The target is the ParD-like antitoxin of a type II toxin-antitoxin system from Alphaproteobacteria.

Target sequence: MPRYITLRPDLYEQLRQEASLQNRTIQSQALHWLSIGRAIESSGLYTHADLSALLERFDTETGPEEPT

Starting binder: DPHRVRVSSPRDGALLILGMMLTQALRALRRPLERGPVDVDELERTLEEIFRENRDAVGDDEGVIAIFRRFAEALVRFARAS

All structures and effects on binding described here come from computation, not from experiment.

## Round 1: V5T, G19W, L33M

The starting binder is the first template, the design to beat. Its Val5 pairs backbones with target Ile5 and contacts Leu7 and Ala30, its Gly19 grazes target Trp33 and Gly37, and its Leu33 grazes target Leu55. What do V5T, G19W and L33M do together?

Result: The variant ranks far lower and is dropped. It cannot be placed reliably on the target, so contacts offer no explanation, though tryptophan may be too bulky for glycine's place.

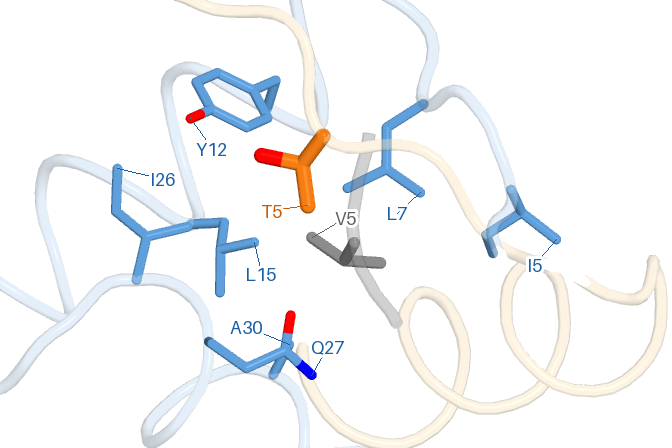
V5T overlaid on the template's pose near target Ile5, Leu7 and Ala30, with the old side chain gray, the new one orange and target residues blue. Only one of the repeated predictions is pictured each time, with dashes for its possible hydrogen bonds; the text counts only contacts that most of the models share.

## Round 2: I67A

Ile67, in the binder's third helix, rests against target Glu41. How does trimming it with I67A fare?

Result: The mutation comes out far ahead in the prediction and enters the template. Ala67 contacts target Ile40 and Glu41, as binder Leu18 now does too, while binder Ile17 loses target Leu11. A smaller side chain probably lets the helices settle closer.

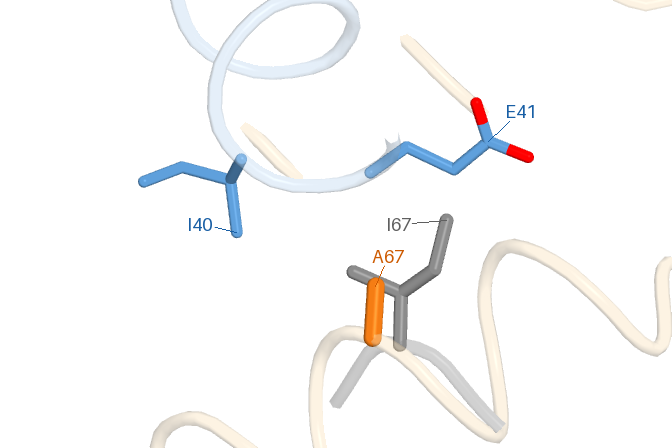
I67A beside target Ile40 and Glu41, with the old binder overlaid on the new pose.

## Round 3: T23G, E53R, R70M

Binder Thr23 contacts target Phe58, binder Glu53 has a backbone hydrogen bond with target Arg8, and binder Arg70 brushes target Ser43 and Gly44. What follows from T23G, E53R and R70M?

Result: This is a far poorer predicted binder, and the template stays. No dependable model of the complex emerges. Glycine could weaken the first helix, or Arg53 could repel target Arg8, but neither is tested alone.

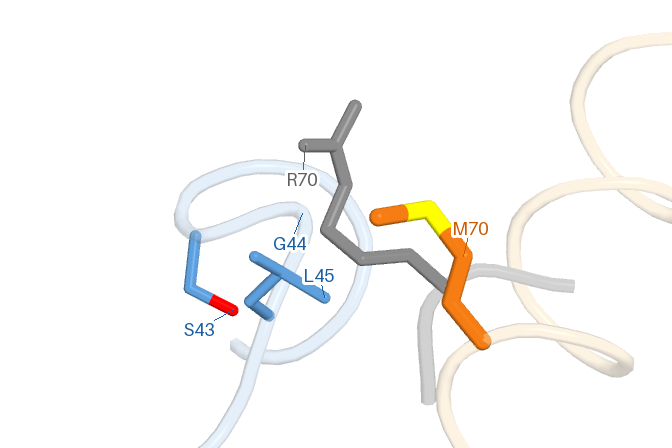
R70M near target Ser43, Gly44 and Leu45.

## Round 4: P10D

Pro10, in a binder loop, lies against target Arg3. Does adding a negative charge with P10D matter?

Result: Predicted binding is about the same, so proline remains. Asp10 forms a salt bridge with target Arg3, which may only make up for the lost proline contact.

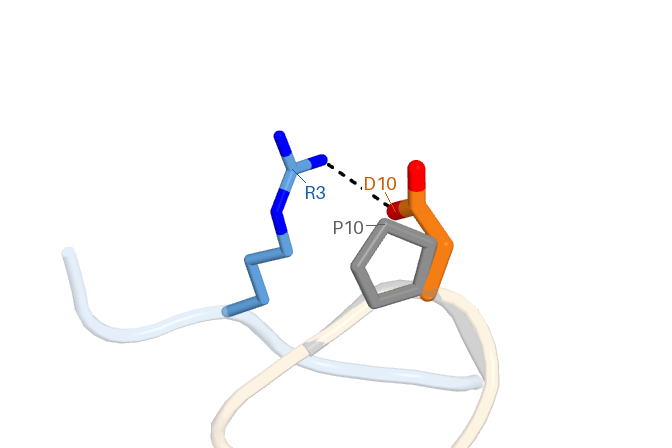
P10D beside target Arg3.

## Round 5: L15F, N54D, F78I

Binder Leu15 contacts target Leu34, Arg38 and Glu41, while binder Asn54 skims target Arg8 and Leu11. Binder Phe78 covers target His48, Leu51, Ser52 and Leu55. Where do L15F, N54D and F78I leave the design?

Result: It ranks about level with the template, which is retained. Phe15 adds target Gly37 to leucine's contacts and Asp54 forms a salt bridge with target Arg8, but Ile78 keeps only target Leu51. Gains and losses may cancel.

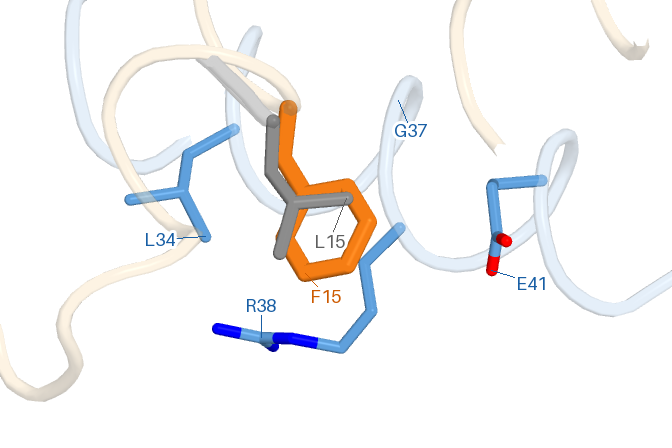
L15F among target Leu34, Gly37, Arg38 and Glu41.

## Round 6: L22I

Leu22, in the binder's first helix, meets target Ile36 and Ile40. Can L22I, a change of shape at equal size, make a difference?

Result: The mutation is predicted to boost binding and is carried forward. Ile22 keeps the same partners, while binder Phe71 gains target Ile40 and binder Leu29 takes over from Leu33 against target Leu55. The different branching seems to adjust the surrounding fit.

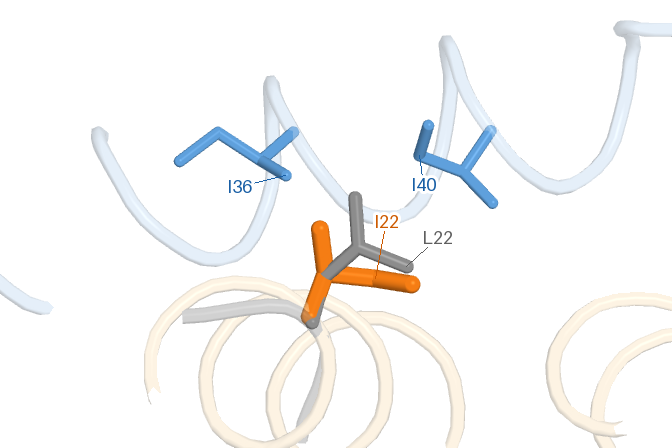
L22I against target Ile36 and Ile40.

## Round 7: L15E

In the same helix, Leu15 spans target Leu34, Arg38 and Glu41. How does L15E suit this partly charged patch?

Result: The variant underperforms in silico, so leucine stays. Glu15 makes a salt bridge with target Arg38, but loses Leu34 and sits near the negative Glu41. Repulsion and lost hydrophobic contact probably outweigh the new pairing.

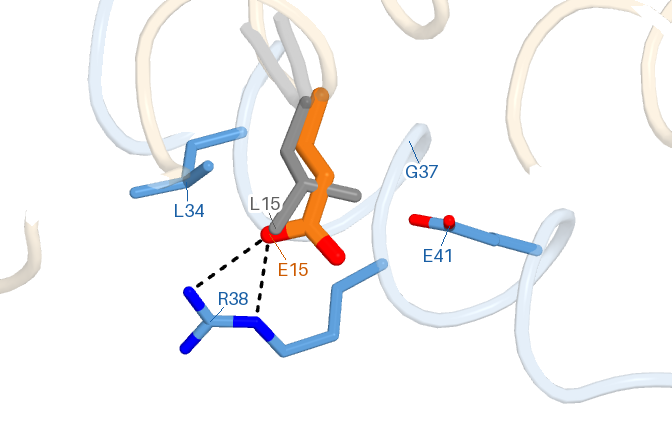
L15E among target Leu34, Gly37, Arg38 and Glu41.

## Round 8: S8D

The binder's loop residue Ser8 makes only glancing contact with target Arg3. What does S8D change?

Result: The ranking hardly moves, and the mutation is left out. Asp8 forms a salt bridge with target Arg38, whose benefit may be offset by the cost of drawing charges away from water.

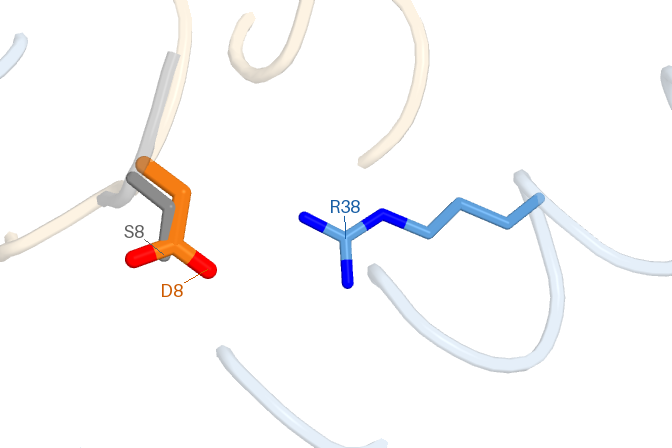
S8D beside target Arg38.

## Round 9: I22L, L33Q, L75M

Binder Ile22 meets target Ile36 and Ile40, binder Leu33 just reaches target Leu55, and binder Leu75 contacts target Leu51. How do I22L, L33Q and L75M compare with the template?

Result: They come out behind in the prediction and are discarded. Leu22 keeps the same partners, Gln33 has no lasting contact, and Met75 only grazes target Leu51. Binder Leu18 also loses target Ile40. Reversing round 6 likely contributes, though the other mutations may too.

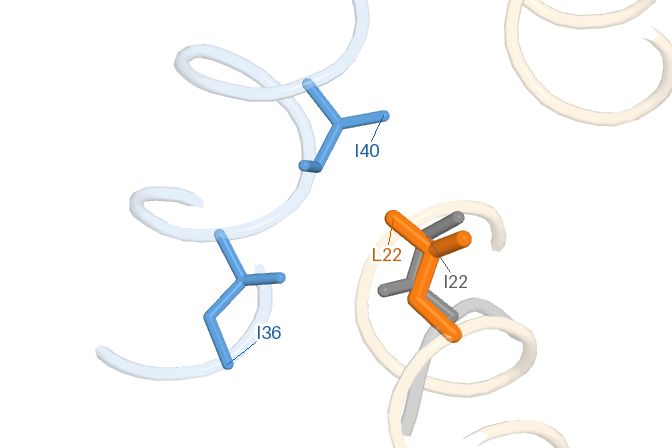
I22L against target Ile36 and Ile40.

## Round 10: R6D, Q24I, F78A

Arg6, on the binder's strand, lies against target Pro2 and Tyr4 and has a backbone hydrogen bond with Gln27. Binder Gln24 hydrogen-bonds to target Gln14, and binder Phe78 covers the patch around target Leu51. What happens with R6D, Q24I and F78A?

Result: The combination is predicted to diminish binding greatly, and the template stands. Asp6 retains target Gln27 but loses Pro2 and Tyr4, Ile24 gives up the hydrogen bond, and Ala78 merely brushes target His48. Contact thins at each site, so the cost may be shared.

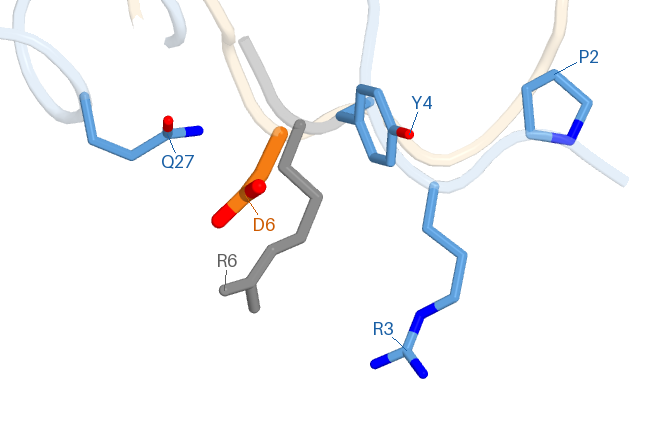
R6D near target Pro2, Arg3, Tyr4 and Gln27.

## Round 11: L18H

Leu18, in the binder's first helix, sits over target Gly37, Ile40 and Glu41. How does L18H rank?

Result: It ranks far lower, so leucine is kept. His18 holds only target Glu41, binder Leu16 loses target Trp33, and binder Ala67 loses target Ile40. A polar ring apparently fits this close-packed spot poorly and disturbs its neighbours.

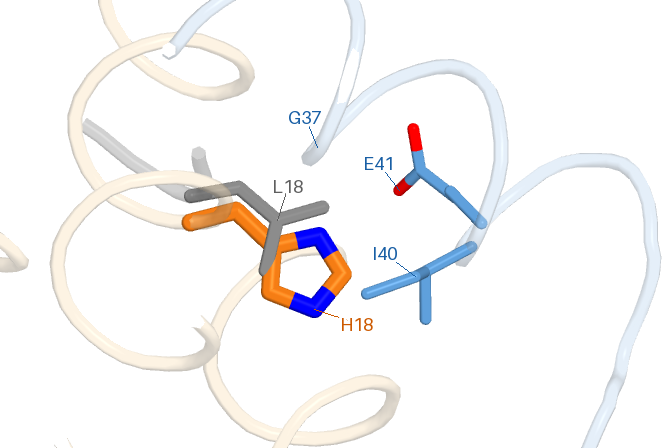
L18H over target Gly37, Ile40 and Glu41.

## Round 12: D56A

Asp56, in the binder's second helix, forms a salt bridge with target Arg8. What is the effect of removing its charge with D56A?

Result: The variant is a poorer predicted binder and is set aside. Ala56 scarcely reaches target Arg8. New contacts elsewhere, including binder Met20 with target Gln14, seem not to repay the lost salt bridge.

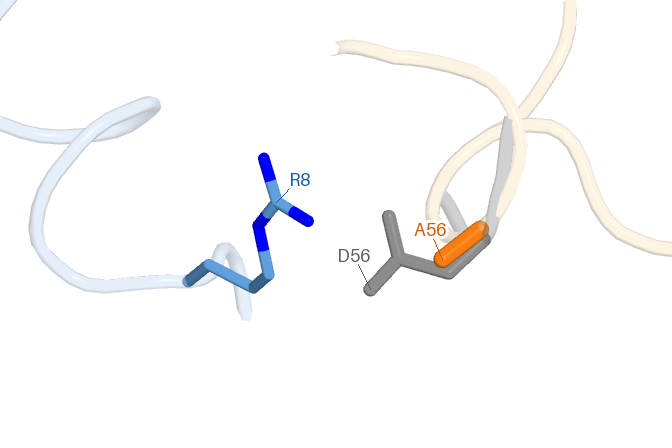
D56A beside target Arg8.

## Round 13: D1E

Asp1, at the binder's tip, hydrogen-bonds to target Thr6. Does lengthening it with D1E alter the prediction?

Result: The designs roughly tie in silico, leaving the template unchanged. Glu1 loses the hydrogen bond and only skims target Thr6, suggesting that this bond contributes little.

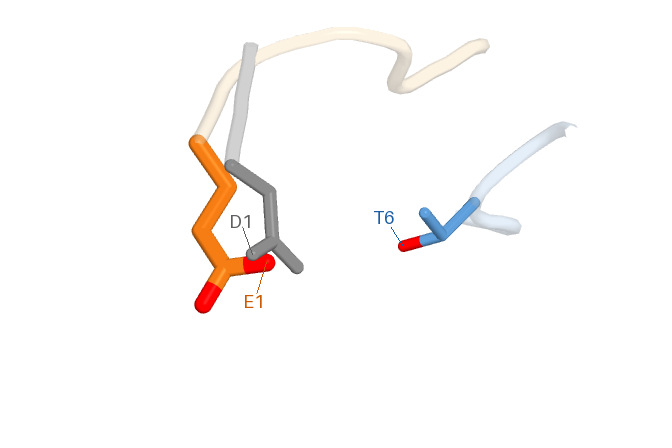
D1E beside target Thr6.

## Round 14: D1S, L16I, P32R

Binder Asp1 bonds to target Thr6. In the binder's first helix, Leu16 contacts target Ala30 and Trp33, while Pro32 has no regular partner. What do D1S, L16I and P32R bring?

Result: The variant outperforms the template in silico and replaces it. Ser1 keeps the hydrogen bond, and Ile16 contacts target Trp33 and Leu34. Arg32 finds no partner, but binder Arg27 now bonds to the backbone of target Asp59 and Thr60, and binder Arg31 pairs with target Glu61. Removing proline may regularize the helix, though no mutation can be credited alone.

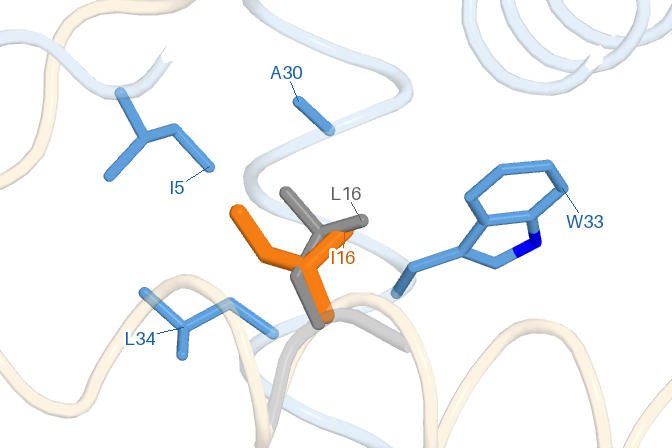
L16I among target Ile5, Ala30, Trp33 and Leu34.

## Round 15: R31K

Arg31, in the binder's first helix, has a salt bridge with target Glu61. What comes of R31K, which preserves the charge?

Result: Predicted binding is essentially unchanged, and arginine stays. Lys31 makes no persistent target contact, so the bridge appears dispensable.

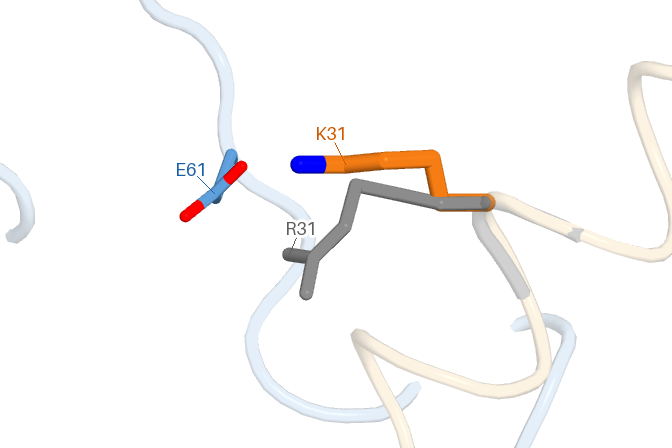
R31K near target Glu61.

## Round 16: R4Y, L15N, F78L

Arg4, on the binder's strand, lies against target Tyr4. Binder Leu15 spans target Leu34, Arg38 and Glu41, and binder Phe78 covers target His48, Leu51, Ser52 and Leu55. How do R4Y, L15N and F78L fare?

Result: The variant ranks lower and is not adopted. The new tyrosine still contacts target Tyr4. Asn15 hydrogen-bonds to target Glu41 but loses Leu34, and Leu78 loses target Ser52 and Leu55. Reduced hydrophobic contact is a plausible cause.

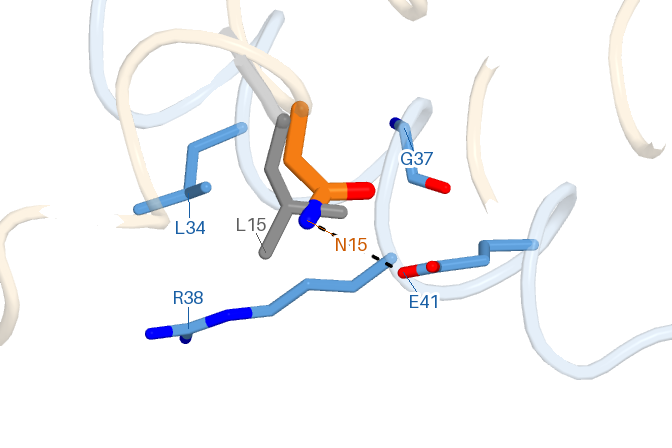
L15N among target Leu34, Gly37, Arg38 and Glu41.

## What the predictions favor

The best design is that of round 14, which carries D1S, L16I, L22I, P32R and I67A. It ranks far higher than the start, with a confidently modelled interface.

Final binder: SPHRVRVSSPRDGALIILGMMITQALRALRRRLERGPVDVDELERTLEEIFRENRDAVGDDEGVIAAFRRFAEALVRFARAS

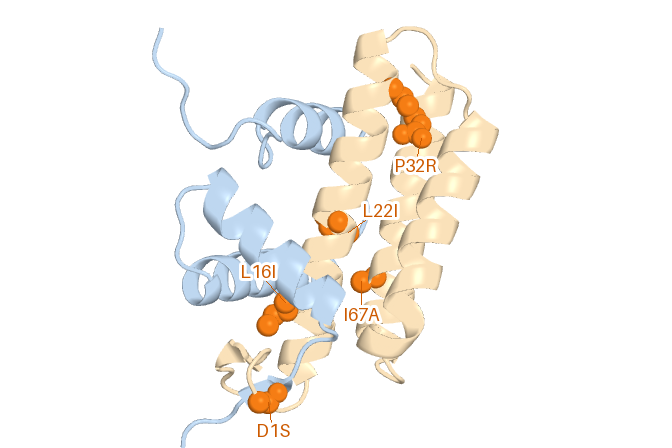
The final complex, with the target pale blue, the binder pale orange and side chains that differ from the start as orange spheres.

The predictions favor a hydrophobic face on the binder's first helix: Leu15 and Ile16 against target Leu34, Leu18 over target Gly37 and Ile40, and isoleucine rather than leucine at position 22. On the third helix, they strongly prefer small alanine to isoleucine at position 67. Binder Phe71, Leu75 and Phe78 cover the patch around target Leu51, although isoleucine at 78 is tolerated in one combination.

In the model, binder His3, Val5 and Val7 pair backbones with the target's N-terminal stretch, and an acidic residue at binder position 56 is favored opposite target Arg8. Salt bridges from binder positions 8, 10 and 31 add little predicted binding. The changes to avoid are those that trade hydrophobic fit for polarity, especially histidine at binder position 18 and a negative charge at position 15, beside target Glu41.